Substitutions in a nanobody against a bacterial integron gene cassette protein

The target was a bacterial integron gene cassette protein: MRNLYTKSLEADIRQACNAAGASEPERNRDGILETTLADGETTVVIVPDEALRLVFKQDGKVTGTAALTGHMASPVMIALLLENANI

The starting binder was this nanobody, numbered sequentially along its chain: QVQLVESGGGLVQAGGSLRLACIASGRTSSIIIMAWFRQAPGKEREFVAAIVWSNDKTYYGESVKGRFTISRDNAKNTVYLQMNRLKPEDTAVYFCAAIVNPGDGDFPFNLEFFWGQGTQVTVSS

Here is the predicted structure of the unmutated complex.
């Protein structure tokens, strides 16, 4: 399977998760990175399509989304959204 | 919808200061984050600073940290960018952005981005 993330994008995602206090991201069966937020209840699926899409889930249900274009997908922006998306 | 209007751009000498403002109108109660981005000629738009509306937590791009300050006026739906010790490398069109949660029913939130038209900042050496 081809890597779904560029090296730099994956590094940015890992840096953002660390900065936001989320778990170290791990690939699911589809090769897509997932992390658990600091609340221990929210899982975020980080989908790498034309925009980086964050899909927030609690108890297996989607609770929200955010989409970033490539220039918005910096580590700071990703961390900011992971920390603040549900307020 | 949210509309954003930037102001305060201009020509300034290196070492100088400028203060940008961004006034939000429309459905402003749905704003959760206000931000500044910039785009220099031939480059991609890059993050500059953001402020979280509920608690005033601030975030900065590494290249501007310590020189730029984002703030807001609670009464005016306005966010400011104070830019100090400006360098020629800061020359860019500065864009205001709002990150909103419209709350329209499918999920608890679905974040959307709205952009201003930009204001030019030129820093001469």
């Amino acid at each position: 399977m081809r890597n779904l993330y560029t090296k730099s994008l994956e590094a940015d995602i890992r840096q953002a998760c660390n900065a936001a206090g989320a778990s170290e991201p791990e690939r699911n069966r589809d090769g897509i990175l997932e992390t658990t937020l600091a609340d221990g209840e929210t899982t975020v699926v980080i989908v790498p399509d034309e925009a980086l899409r964050l899909v927030f889930k609690q108890d297996g249900k989607v609770t929200g989304t955010a989409a970033l274009t490539g220039h918005m997908a910096s580590p700071v922006m990703i961390a900011l959204l992971l920390e603040n998306a549900n307020i | 919808q949210v509309q954003l209007v930037e102001s305060g751009g201009g020509l300034v000498q290196a070492g100088g200061s400028l203060r940008l403002a961004c006034i939000a109108s429309g459905r402003t109660s749905s704003i959760i984050i206000m931000a500044w981005f910039r785009q220099a000629p031939g480059k991609e738009r890059e993050f500059v600073a953001a402020i979280v509306w509920s608690n005033d937590k601030t975030y900065y791009g590494e290249s501007v940290k310590g020189r730029f300050t984002i703030s807001r006026d609670n009464a005016k739906n306005t966010v400011y960018l104070q830019m100090n010790r400006l360098k020629p490398e800061d020359t860019a069109v500065y864009f205001c952005a709002a990150i909103v949660n419209p709350g329209d029913g499918d999920f608890p939130f679905n974040l959307e981005f709205f952009w201003g038209q930009g204001t030019q900042v030129t820093v001469s050496s």

All structures and effects on binding described here were computed by a structure prediction model, and none was measured in the laboratory.

The first mutant changed V to H at position 52 and S to V at position 54 in the binder's CDR2. V52 had packed against target N84, and S54 had grazed target I87. The pair came out behind the starting design in the prediction. H52 only brushed target N84 and I87, and V54 had no steady partner, so poorer packing near the helix end was a possible cause.

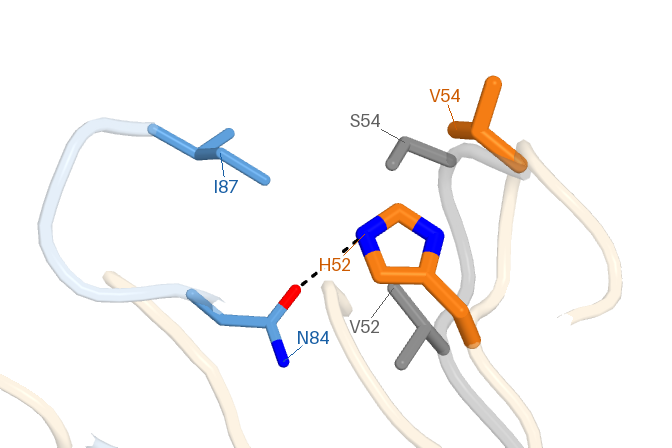
V to H at position 52 and S to V at position 54 beside target N84 and I87, with old side chains gray, new ones orange and target residues blue. In every panel, a dashed line is a polar contact in that particular model; the description keeps to bonds found in a majority of the models.

In CDR1, I to Y at position 33 replaced a residue resting on target L80. Computed binding went down, and the starting design remained the baseline. Y33 reached target M77, L80 and L81, but binder I99 lost its packing on target L81. The larger ring may have gained its contacts by crowding a neighbor.

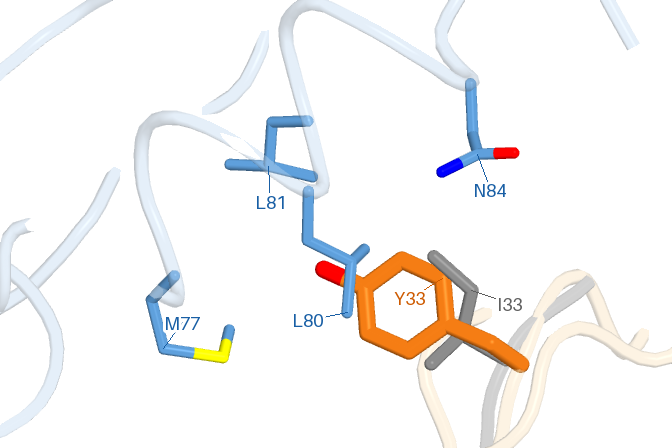
I to Y at position 33, with target M77, L80, L81 and N84.

The next mutant combined V to I at position 52, Y to F at position 59, N to S at position 110 and F to L at position 113. V52 had touched target N84, while Y59 had packed against the same helix and hydrogen-bonded to target E83 and N84. N110 had hydrogen-bonded to target T65, and F113 had covered target L68, M72 and M77. The set was predicted to destabilize the complex. S110 kept its bond, but F59 lacked the hydroxyl for hydrogen bonding, I52 made only glancing contact, and L113 held only target M72. Binder K57 also lost its salt bridge to target E83. Any of these losses could have contributed.

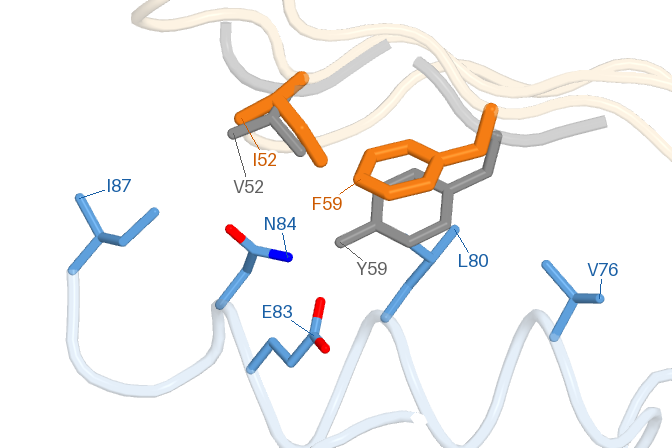
Y to F at position 59 and V to I at position 52, with target V76, L80, E83, N84 and I87.

Y to I at position 59 was tried alone, removing the tyrosine that met target V76, L80, E83 and N84. By the model, this mutant was less likely to bind. I59 still lay against target V76 and L80 but offered no hydrogen bonds, suggesting that hydrophobic contact alone did not satisfy this partly polar helix face.

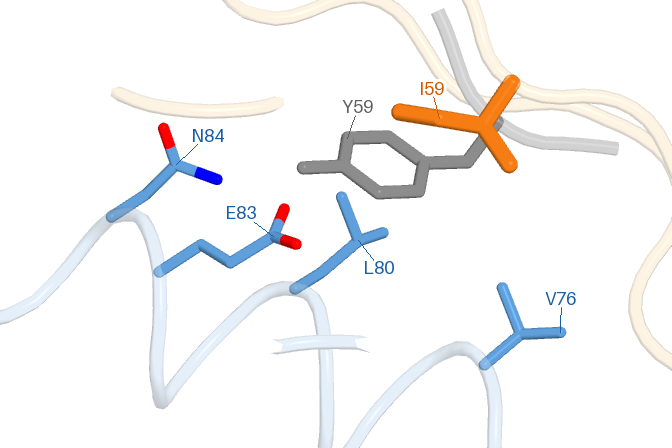
Y to I at position 59, with target V76, L80, E83 and N84.

Another mutant carried S to T at position 54, K to N at position 57, I to N at position 99 and N to Q at position 110. The old residues had, respectively, grazed target I87, paired with target E83, packed against target L81 and hydrogen-bonded to target T65. It came out behind in the prediction. T54 and N57 had no lasting contacts, while N99 and Q110 only skimmed the former partners. The lost salt bridge, packing and hydrogen bond were all plausible causes.

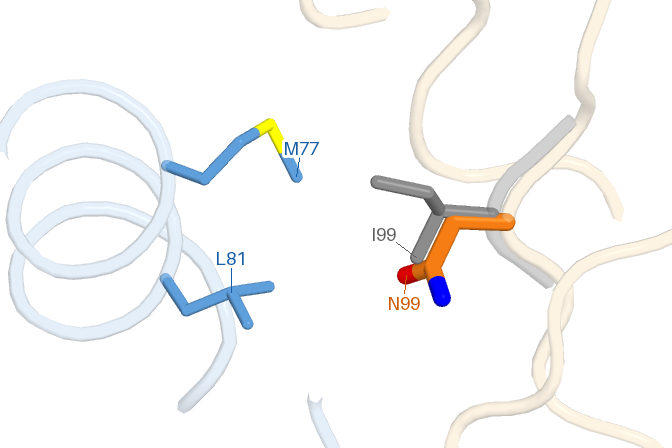
I to N at position 99, with target M77 and L81.

In CDR3, F to I at position 107 replaced a ring lying on target strand residues V62 and T63. Computed binding went up, and this mutant became the baseline. I107 packed only against target T63, so the contacts did not explain the gain.

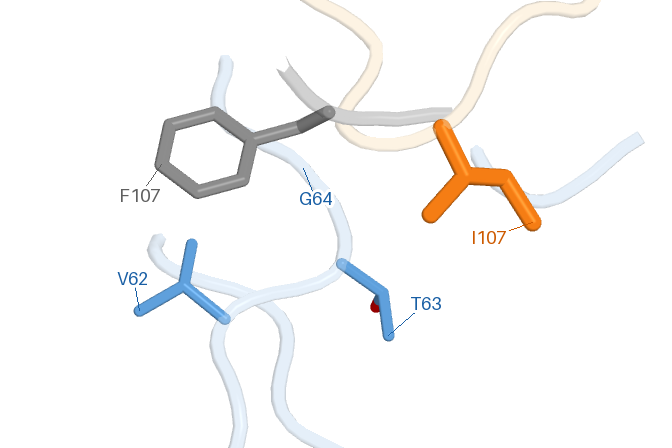
F to I at position 107, with target V62, T63 and G64.

P to R at position 108 changed the neighboring residue, which had rested on target T63. The substitution was predicted to destabilize the complex. R108 made a backbone hydrogen bond with target T63, and binder I107 reached target G64, but binder F109 lost its packing on target T63. In this setting, the new bond apparently did not repay the loop's rearrangement.

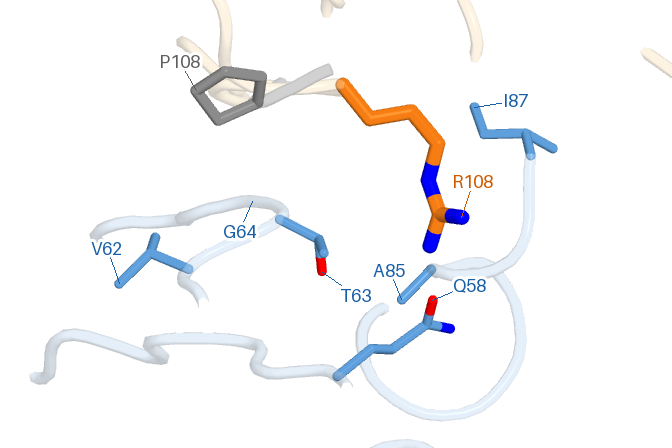
P to R at position 108, with target Q58, V62, T63, G64, A85 and I87.

The following mutant joined I to F at position 32, I to V at position 33, I to L at position 99 and F to P at position 113. In the baseline, I32 had only brushed target N84 and A85, and I99 had skimmed target M77, L80 and L81. I33 had rested on target L80, and F113 on target L68, M72 and M77. The combination came out ahead in the prediction and became the baseline. F32 packed against target L80, L81, N84 and I87, while V33 kept target L80. L99 settled against target L68, M72 and L81, and P113 against target A67, T69 and M72. Fuller coverage of the hydrophobic surface between strand and helices probably helped, although no single substitution could be credited.

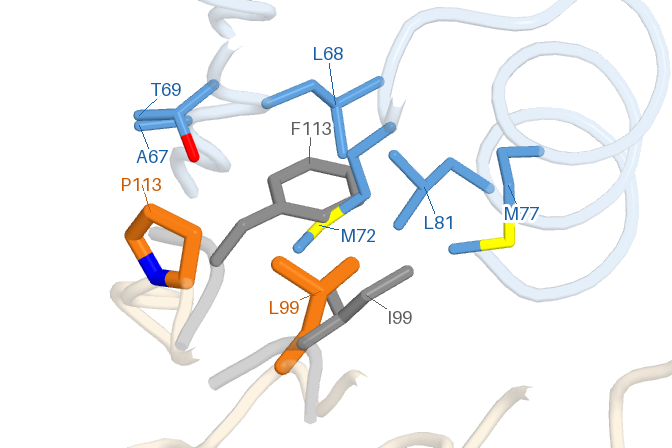
F to P at position 113 and I to L at position 99, with the old binder laid onto the new pose beside target A67, L68, T69, M72, M77 and L81.

Next came Y to Q at position 59, A to D at position 98, L to I at position 99 and I to L at position 107. Y59 had held the target helix, A98 had grazed target M72, L99 had met target L68, M72 and L81, and I107 had touched target V62 and G64. Computed binding went down sharply, and the pose shifted. Q59 lost the tyrosine's hydrogen bonds, D98 had no steady partner, and I99 packed only against target M77, though L107 stayed on the strand. Weaker anchoring and a new charge near a hydrophobic surface may both have mattered.

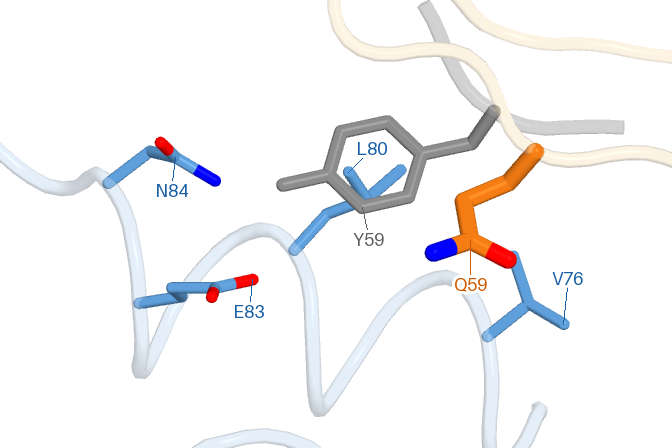
Y to Q at position 59, with target V76, L80, E83 and N84.

A to E at position 50 was combined with V to Y at position 52, Y to M at position 59 and I to T at position 107. A50 had skimmed target M77 and L80, V52 had met target L80 and N84, Y59 had bonded to target E83 and N84, and I107 had lain on the target strand. The mutant was much less likely to bind, by the model, which could not place it reliably. New contacts were therefore unknown, but added charge and bulk near target L80 may have been hard to accommodate.

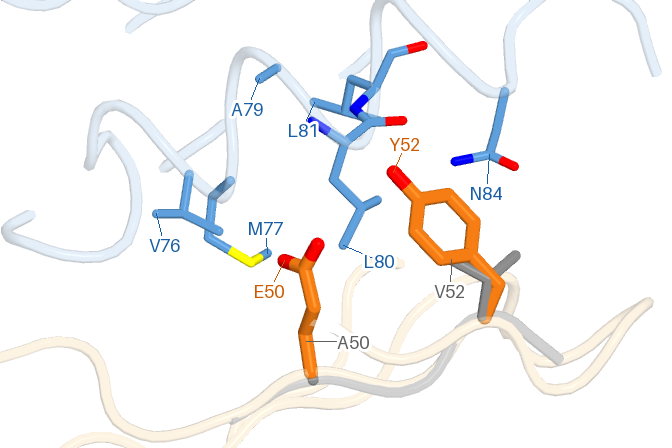
V to Y at position 52 and A to E at position 50, laid onto the earlier design's pose beside target V76, M77, A79, L80, L81 and N84.

I to Y at position 107 was paired with P to R at position 108. I107 had touched target V62 and G64, and P108 target T63. Together they were predicted to stabilize the complex, and both entered the baseline. Y107 lay along target V62, T63, G64 and T65, while R108 made a backbone hydrogen bond with target T63. Since R108 alone had come out behind, the tyrosine's broad contact with the strand probably made the difference, by itself or together with the arginine.

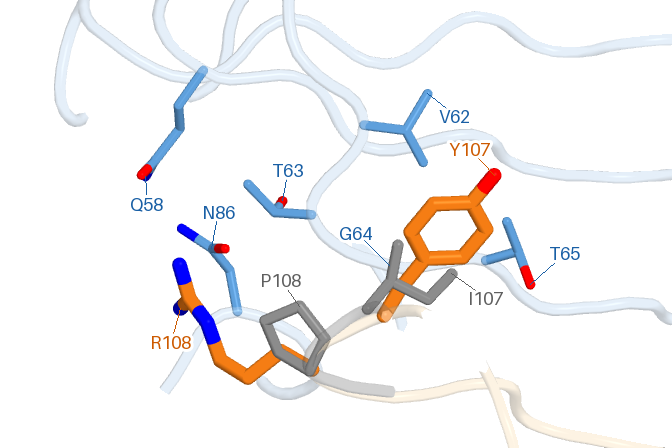
I to Y at position 107 and P to R at position 108, with target Q58, V62, T63, G64, T65 and N86.

The next set was V to L at position 52, N to D at position 55, F to N at position 109 and L to F at position 111. V52 had touched target N84, and N55 had hydrogen-bonded to it. F109 had packed against target F56, G64, T65 and A85, and L111 against target A66. Computed binding went down. L52 and F111 added contacts, but D55 lost its bond. N109 kept a backbone bond to target T65 and touched target I87, yet gave up all the ring's packing, which backbone pairing perhaps could not replace.

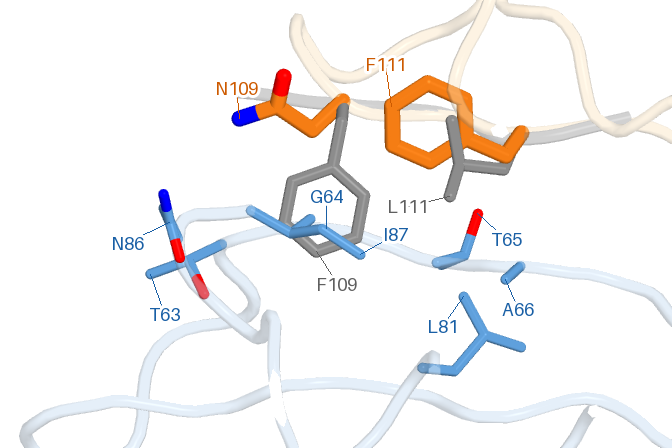
F to N at position 109 and L to F at position 111, with target T63, G64, T65, A66, L81, N86 and I87.

Y to R at position 59 and F to I at position 109 replaced two rings, one bonded to target E83 and N84 and the other seated by target F56 and A85. This mutant came out behind in the prediction. R59 kept packing against target V76 and L80 and formed a salt bridge with target E83, but lost the bond to target N84. I109 retained only its backbone bond, and binder R108 lost its own. The new charge pair apparently did not offset these losses.

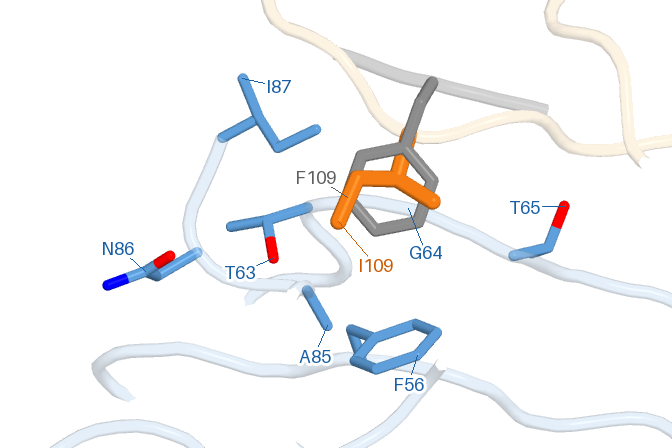
F to I at position 109, with target F56, T63, G64, T65, A85, N86 and I87.

Another mutant brought together A to V at position 35, R to I at position 108, L to N at position 111 and P to I at position 113. A35 had grazed target M77, and P113 had rested on target A67, T69 and M72. R108 had paired through its backbone with target T63, and L111 with target T65 and A67. The set was predicted to destabilize the complex greatly. V35 packed against target M77, I108 kept its bond, and I113 met target L68 and M72. N111 still bonded to target A67, but the backbone pairing at this position was gone, and binder L99 left target L68 and M72. Disturbed strand pairing and packing were the likely costs.

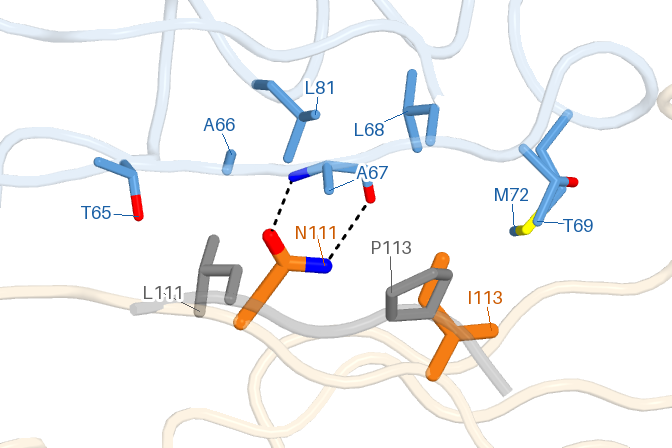
L to N at position 111 and P to I at position 113, with target T65, A66, A67, L68, T69, M72 and L81.

L to Y at position 99 and F to W at position 109 enlarged two CDR3 residues. L99 had met target L68, M72 and L81, and F109 target F56, G64, T65 and A85. Computed binding fell steeply. W109 kept the old contacts and added target A66, whereas Y99 packed only against target M72 and M77. Binder N55 also lost its bond to target N84. One or both rings may have been too large for a close fit.

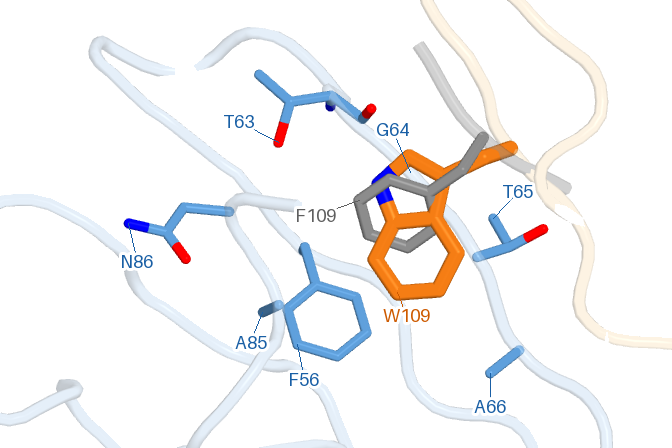
F to W at position 109, with target F56, T63, G64, T65, A66, A85 and N86.

F to W at position 32 came with L to D at position 99. F32 had covered target L80, L81, N84 and A85, next to the patch held by binder L99. The mutant came out far behind in the prediction, with a shifted pose. W32 kept most of the old contacts, but D99 had no stable ones. A carboxylate facing hydrophobic side chains seemed the likelier cause, though it was not tested alone.

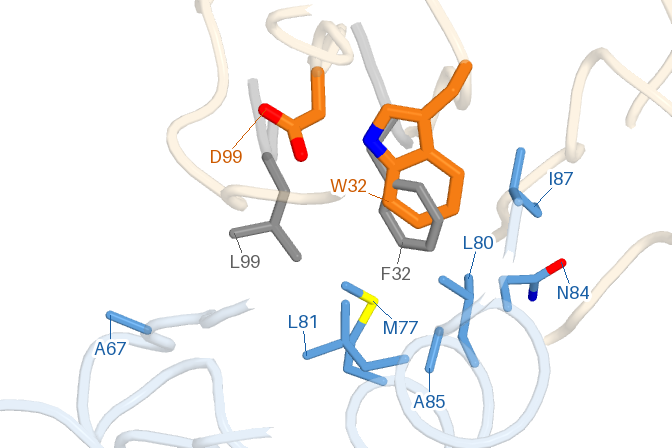
F to W at position 32 and L to D at position 99, with target A67, M77, L80, L81, N84, A85 and I87.

On its own, L to N at position 99 replaced the leucine touching target L68, M72 and L81. By the model, the binder became far less likely to bind. N99 merely grazed target M72. Asparagine is similar to leucine in shape but polar, which suggested that this patch needed a hydrophobic partner.

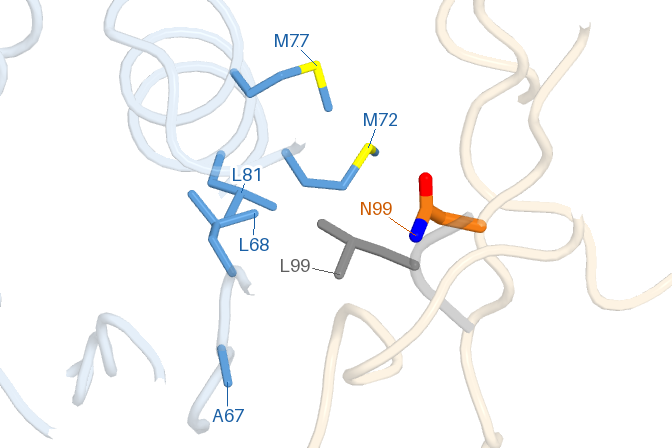
L to N at position 99, with target A67, L68, M72, M77 and L81.

K to L at position 57 was combined with Y to A at position 59, L to Y at position 99 and L to Y at position 111. K57 and Y59 had both engaged target E83, L99 had met target L68, M72 and L81, and L111 had lain along target T65 to A67. Computed binding dropped greatly, and no trustworthy pose emerged from which to read contacts. Removing polar links to the helix while adding bulk to CDR3 was a plausible cause.

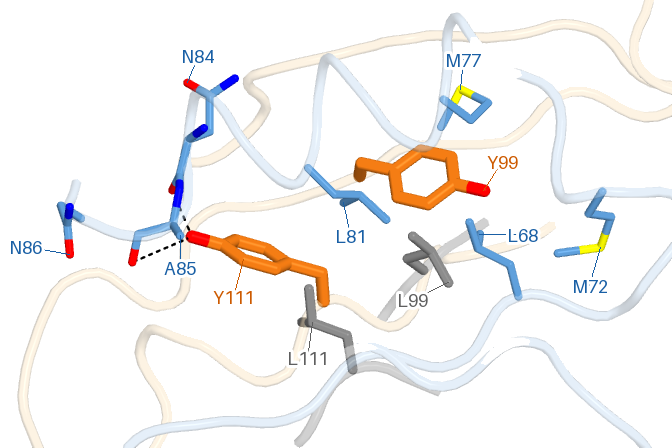
L to Y at positions 111 and 99, with target L68, M72, M77, L81, N84, A85 and N86.

Y to F at position 59 was paired with R to Y at position 108. Y59 had hydrogen-bonded to target E83 and N84, and R108 to the backbone of target T63. The pair was predicted to destabilize the complex. Y108 kept the backbone bond and added packing on target T63, while F59 kept target V76 and L80 but lost its hydrogen bonds. The missing hydroxyl was the likelier explanation, consistent with the other substitutions at position 59.

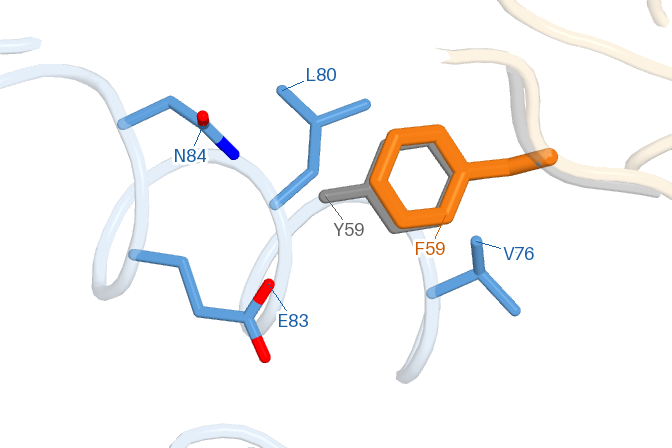
Y to F at position 59, with target V76, L80, E83 and N84.

The best design overall differed from the start by F32, V33, L99, Y107, R108 and P113. It came out far ahead of the start in the prediction, with a confidently modelled interface.

Its sequence was: QVQLVESGGGLVQAGGSLRLACIASGRTSSIFVMAWFRQAPGKEREFVAAIVWSNDKTYYGESVKGRFTISRDNAKNTVYLQMNRLKPEDTAVYFCAALVNPGDGDYRFNLEPFWGQGTQVTVSS

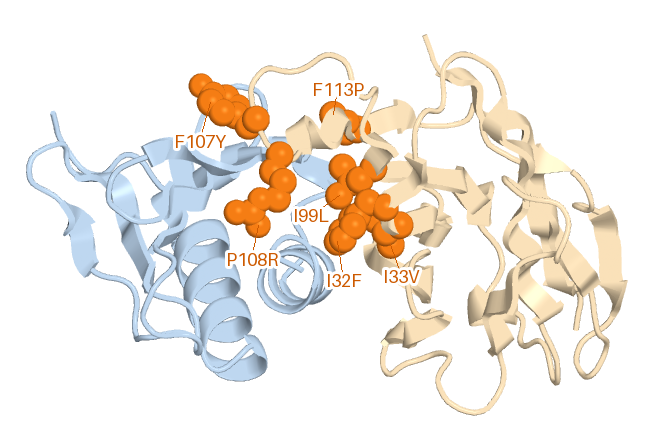
The whole final complex, with the target pale blue, the binder pale orange and side chains that differ from the start as orange spheres.

The predictions favored a binder that covered the target's hydrophobic surface and paired with its adjoining strand. The clearest preference was for leucine at binder position 99, facing target L68, M72 and L81. Around it, binder F32, V33 and P113, with framework F37, F47 and W115, supplied further nonpolar packing. Along the helix, the model favored tyrosine at position 59, its ring on target V76 and L80 and its hydroxyl bonded to target E83 and N84. Binder K57 and N55 added a salt bridge and a hydrogen bond at that polar edge.

At the strand, the favored design paired the backbones of binder R108, F109 and L111 with target T63, T65 and A67, with binder Y107 lying along the strand and the F109 ring reaching target F56 and A85. Arginine at position 108 came out ahead only alongside Y107. The predictions argued against a polar residue at position 99, tyrosine at position 33 and replacement of Y59. Less directly, through combined substitutions, they also argued against charge or extra bulk at position 99 and against replacing F109 or L111.